# Tuning a minibinder against a yeast thioredoxin domain

The target is the thioredoxin domain of dolichyl-diphosphooligosaccharide--protein glycosyltransferase subunit 3 from Saccharomyces cerevisiae: LKLANKSPKKIIPLKDSSFENILAPPHENAYIVALFTATAPEIGCSLCLELESEYDTIVASWFDDHPDAKSSNSDTSIFFTKVNLEDPSKTIPKAFQFFQLNNVPRLFIFKPNSPSILDHSVISISTDTGSERMKQIIQAIKQ

The starting design is a 67-residue minibinder: DAALRELRRRERDIAGRILDVIDRFNAKPEGSHVNDAGQAVLRLPPAMLAEIQALVDEYREVVREMQ

The binder's first helix lays I18, L19 and I22 against target F98 and reaches the target loop around P115. A short binder strand and the loop after it form backbone hydrogen bonds with target L47, V104 and N102, while the second helix covers target Q100 and L118.

Every structure and outcome here is a computed prediction, untested at the bench. Each variant is built on the best design so far, the incumbent, and compared with it.

## G38D

Applied to the starting design, G38D is predicted to be binding-neutral. Aspartate keeps glycine's backbone hydrogen bond to target L47 and adds packing there, without apparent benefit. The change is set aside.

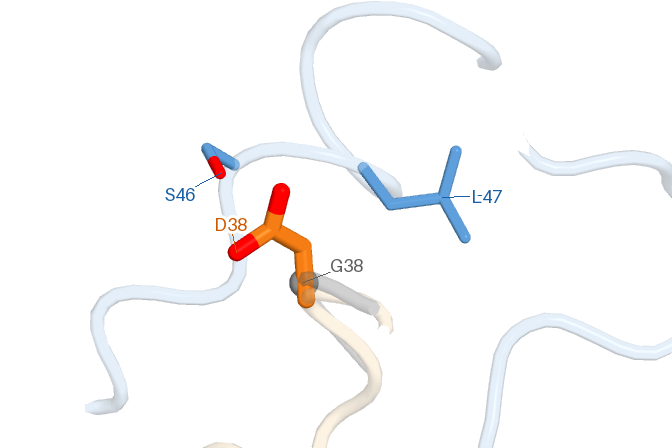
G38D beside target S46 and L47, with the old side chain gray, the new one orange and target residues blue. Dashes in these pictures mark polar contacts in a single prediction; the text counts only contacts that most of the models share.

## L42N/Y59F

L42N/Y59F is expected to weaken binding greatly. In the incumbent, L42 rests against target F96 and Y59 against target S116 and L118, but the variant cannot be placed reliably. Putting a polar amide beside an aromatic ring may be the cost, though the lost tyrosine hydroxyl could also matter.

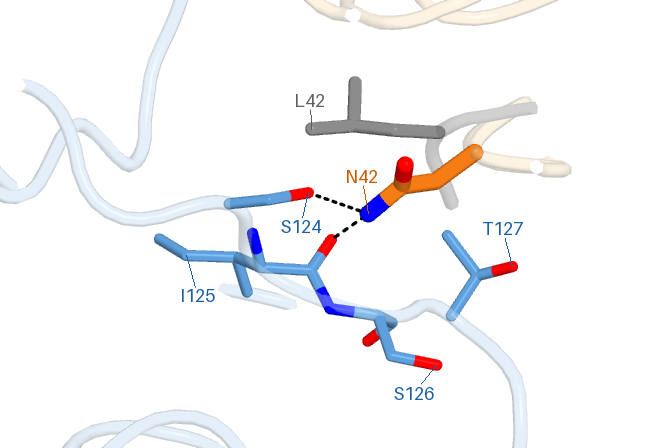
L42N, with the old binder overlaid on the new pose, near target S124, I125, S126 and T127.

## I22K

When you put I22K into the binder, predicted affinity falls sharply. Isoleucine nestles among target K94, Q97 and F98; with lysine, no dependable complex emerges. A positive charge probably suits neither the aromatic ring nor the neighboring lysine.

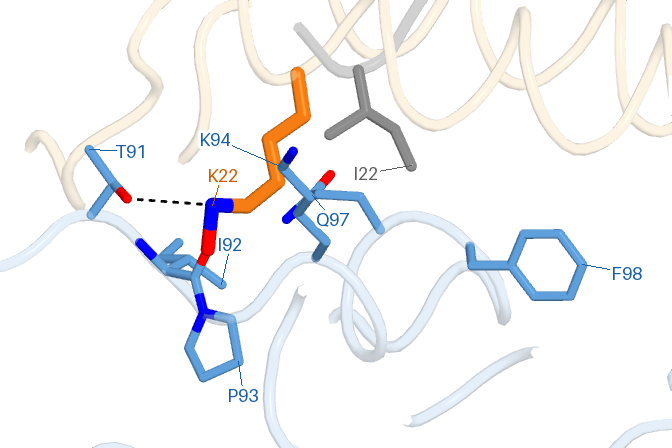
I22K among target K94, Q97 and F98.

## D23Y/Q39V

D23Y/Q39V disfavors binding in the model. Y23 still touches target K94 but gives up aspartate's salt bridge, while V39 leans on target N103, which glutamine only grazes. The lost charge pair is a plausible cause, although binder R8 also loses its hydrogen bond to target S114.

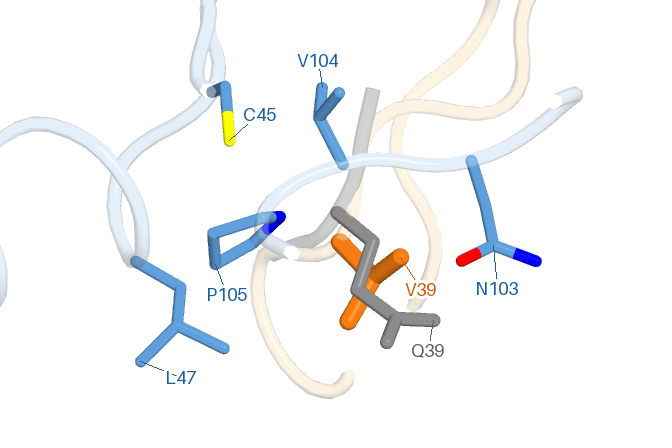
Q39V near target N103, V104 and P105.

## A37W/Q53I

A37W/Q53I is expected to leave binding as is. Tryptophan makes fuller contact with target T127 than alanine does, while isoleucine cannot keep glutamine's hydrogen bond to target Q100. The effects may cancel, or both may be small.

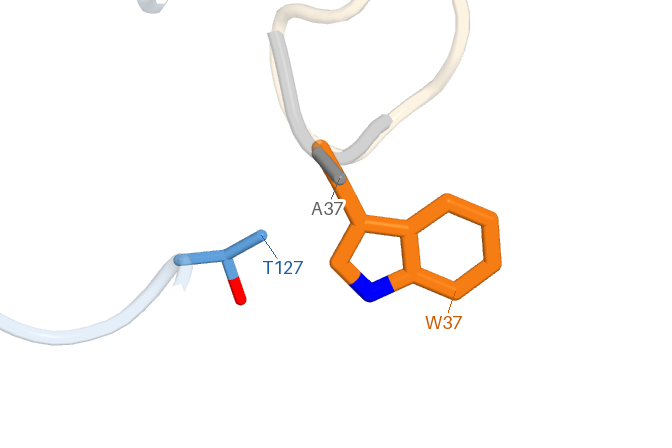
A37W beside target T127.

## E11Q/V34I/A37D/I52V

With E11Q/V34I/A37D/I52V in the binder, computed affinity holds. Q11 removes a negative charge near target E20 and trades packing on target S116 and I117 for a hydrogen bond to the P115 backbone. I34 adds contact with target C45, D37 meets target T127, and V52 stays against target Q100. The starting design remains the incumbent.

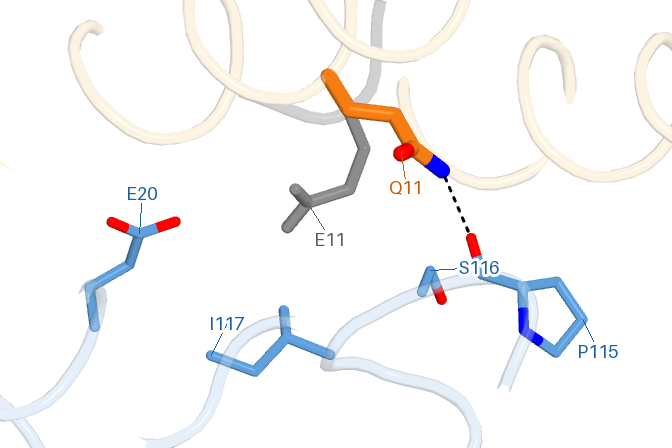
E11Q with target E20, P115, S116 and I117.

## I18R/G38D/A40L/Y59D

Applied to the incumbent, I18R/G38D/A40L/Y59D is predicted to favor binding, and all four changes carry forward. L40 keeps alanine's backbone bond to target V104 and extends its packing from target C45 to I43 and V104, plausibly filling a hydrophobic space. D38 adds contact with target S46 and L47.

R18 stays against target F98, now bonding to its backbone and reaching target L118. D59 keeps contact with target L118 and hydrogen-bonds to target S116. G38D is neutral alone, which suggests the gain involves the others, but none can be singled out.

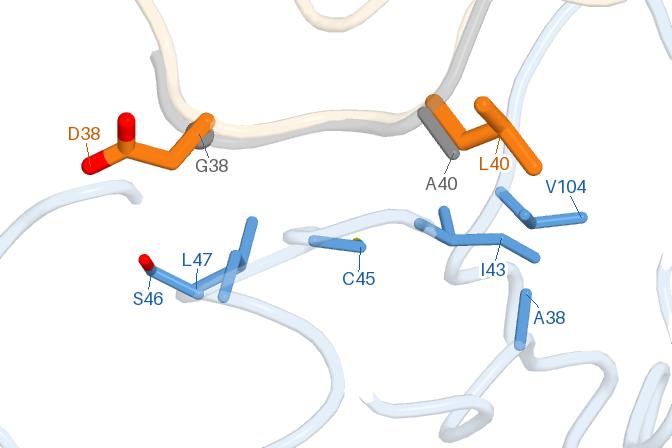
A40L and G38D with target I43, C45, S46, L47 and V104.

## E11Q/R18M/V34F/D38G

E11Q/R18M/V34F/D38G is expected to leave binding unchanged, so the incumbent stays. Q11 moves a hydrogen bond from target S116 to the P115 backbone, and F34 covers target I43, G44 and C45, which valine only skims. M18 retains arginine's packing without its hydrogen bond, and G38 keeps just the backbone bond to target L47. Gains may be offsetting losses.

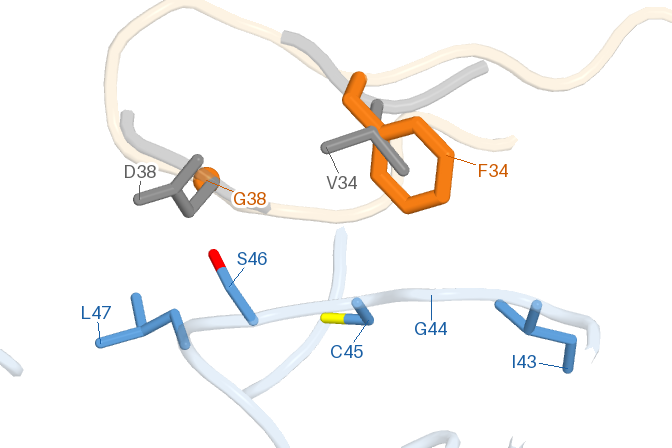
D38G and V34F along target I43 through L47.

## R8Q

When you put R8Q into the binder, modelled affinity holds. Arginine lies against target P25 and P26 and bonds to the backbone of target S114 and P115, whereas glutamine merely brushes P26. Those contacts seem worth less than they look, though the incumbent retains R8.

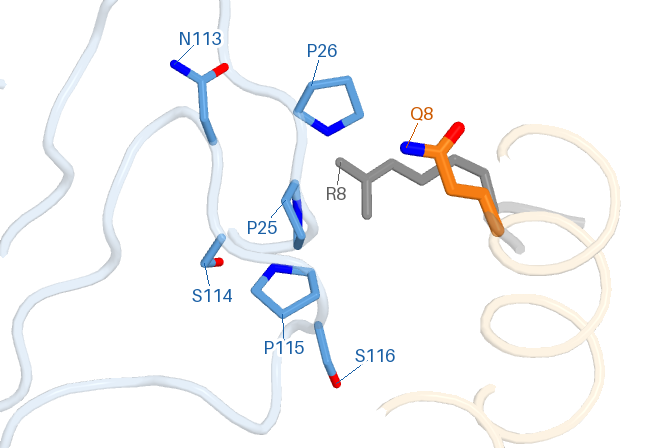
R8Q near target P25, P26, S114 and P115.

## V34I/R43P

V34I/R43P favors binding in the prediction and becomes the incumbent. The larger isoleucine turns a glancing touch into packing on target G44 and C45. Proline, replacing an arginine with no steady partner, hardly reaches target I92 but may stiffen the binder loop. Either change could be responsible, and the gain comes even as binder D38 loses its contacts with target S46 and L47.

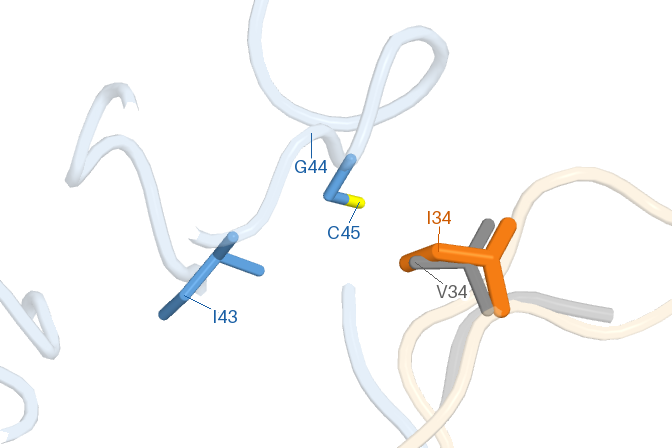
V34I beside target I43, G44 and C45.

## I22H

I22H is expected to weaken binding severely. As with lysine, replacing the isoleucine against target K94, Q97 and F98 leaves no trustworthy bound structure. Histidine is usually uncharged, so the shared problem may be polarity or shape in a spot suited to an aliphatic side chain.

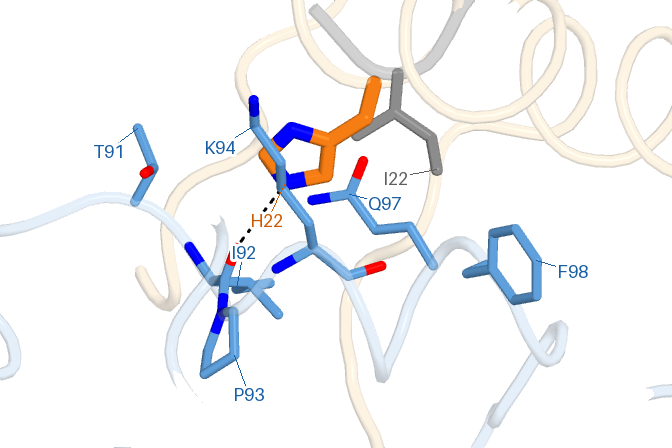
I22H among target K94, Q97 and F98.

## E11Q

When you put E11Q into the binder by itself, predicted affinity rises, and the change is kept. Glutamate touches and hydrogen-bonds to target S116; glutamine instead bonds to the backbone of target P115. Its amide can donate to a carbonyl, which a carboxylate cannot, and this may explain the gain. The same bond appears in both earlier neutral variants containing E11Q, where companion changes or the different background may mask its value.

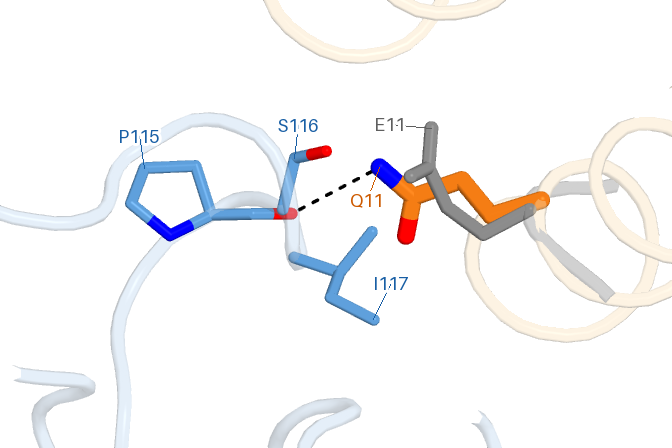
E11Q beside target P115, S116 and I117.

## P29L

Applied to the incumbent, P29L probably disfavors binding in the model. Proline sits against target P88 and I92. Leucine leaves P88, adds target I43, L85 and K90, and forms a backbone bond with K90. However, binder A27 loses its backbone bond to target I92 and binder K28 slips off target T91, suggesting that proline helps shape this loop.

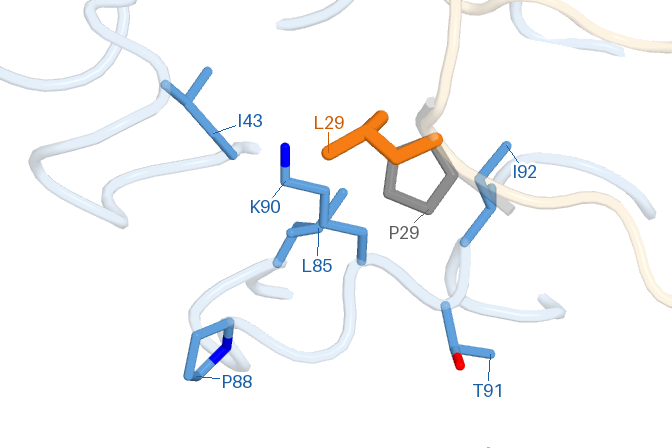
P29L with target I43, L85, P88, K90 and I92.

## R8L/K28A/M48N/V63I

R8L/K28A/M48N/V63I is expected to weaken binding greatly. In the incumbent, R8 bonds to target S114 and P115, while K28, M48 and V63 touch target T91, Q97 and P115, respectively. The variant's placement is too uncertain to read new contacts, so the cause is unresolved. The tolerance for R8Q suggests that losing arginine's bonds is not the whole story.

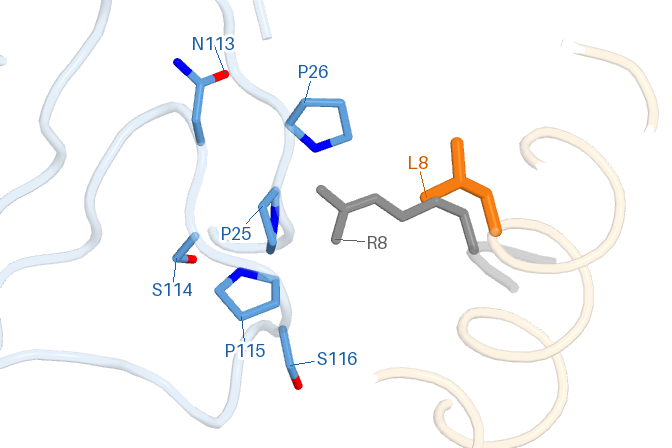
R8L near target P25, P26, S114 and P115.

## P29Y/L42Y

With P29Y/L42Y in the binder, computed affinity falls steeply. Y29 exchanges target I92 for target I43 and L85. Y42 keeps leucine's contacts, spreads onto target I92 and L101 through V104, and bonds to the L101 backbone. Meanwhile, binder L44 loses target I92 and Q100. The rings may crowd their neighbors, and removing proline may again disturb the loop.

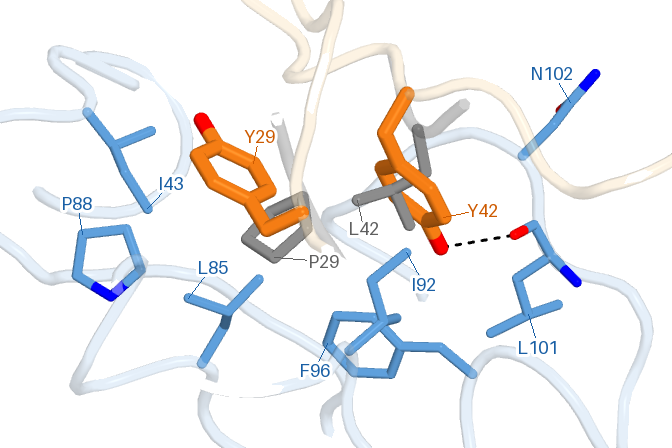
L42Y and P29Y with target L85, P88, I92, F96 and L101.

## A15R/L40A/I52V/M66Y

A15R/L40A/I52V/M66Y is predicted to disfavor binding. R15 gains a salt bridge to target E20 and V52 still meets target Q100, but A40 gives up packing on target I43 and V104, and Y66 loses methionine's contact with target P115. Lost hydrophobic packing may outweigh the new charge pair, which fits a role for L40 without proving it.

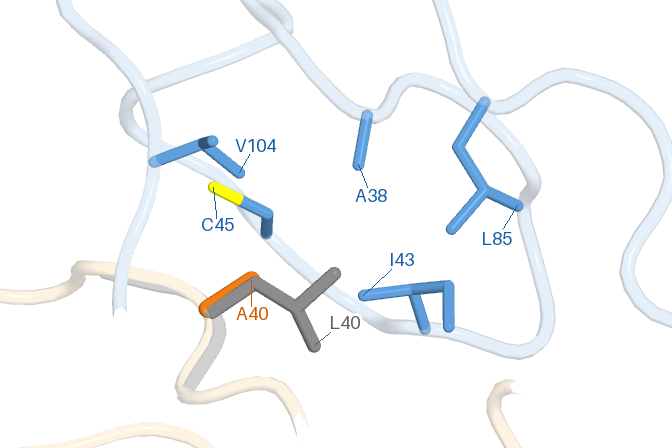
L40A with target I43, C45 and V104.

## A27F/L44F

A27F/L44F is expected to weaken binding by a wide margin. F27 touches target I92 but lacks alanine's backbone bond to it. F44 keeps leucine's partners, target I92 and Q100, and adds target F96, Q97 and L101. The extra bulk may distort the binder loops, though the two effects cannot be separated.

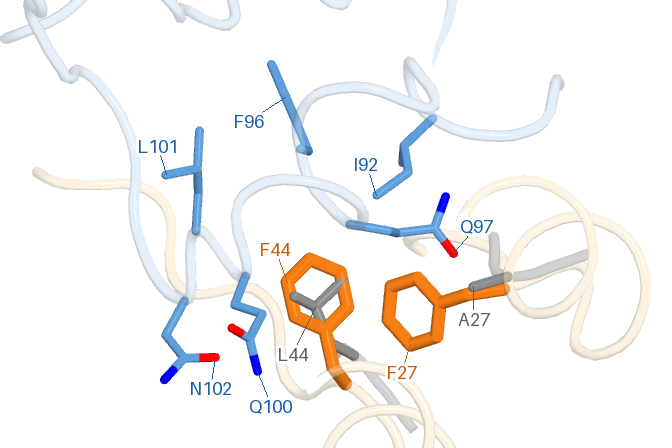
L44F and A27F with target I92, F96, Q97, Q100 and L101.

## The resulting design

The best design carries E11Q/I18R/V34I/G38D/A40L/R43P/Y59D. It is predicted to bind far better than the start, with a confidently modelled interface.

Its sequence is: DAALRELRRRQRDIAGRRLDVIDRFNAKPEGSHINDADQLVLPLPPAMLAEIQALVDEDREVVREMQ

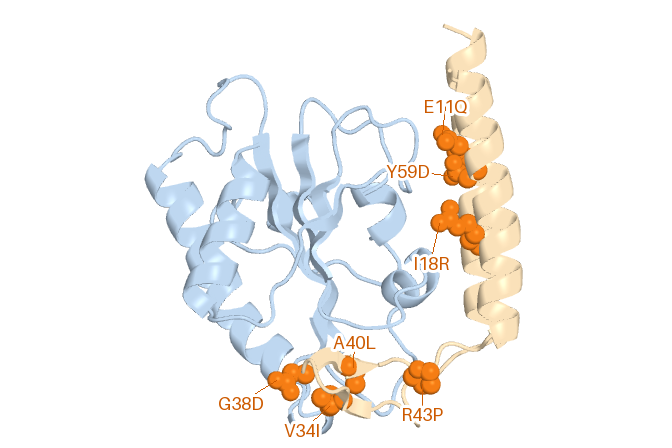
The whole final complex, with the target pale blue, the binder pale orange and side chains that differ from the start as orange spheres.

## What this target wants

The predictions favor aliphatic packing framed by hydrogen bonds to the target's backbone. The clearest preferences are isoleucine at binder position 22, against target K94, Q97 and F98, and glutamine at position 11, donating to target P115. Proline is probably preferred at position 29.

Evidence from combined changes supports binder L40 and I34 around target C45, R18 and D59 near target L118, and P43 in the loop. It also favors keeping binder L42 against target F96, L44 and a small A27 beside target I92, and an acidic D23 opposite target K94.

The models discourage lysine or histidine at binder position 22, and variants that put aromatic rings at loop positions 27, 29, 42 and 44. Larger side chains in those loops touch more of the target yet come with weaker predicted binding, so preserving the existing backbone bonds and neighboring packing looks more valuable than adding contact.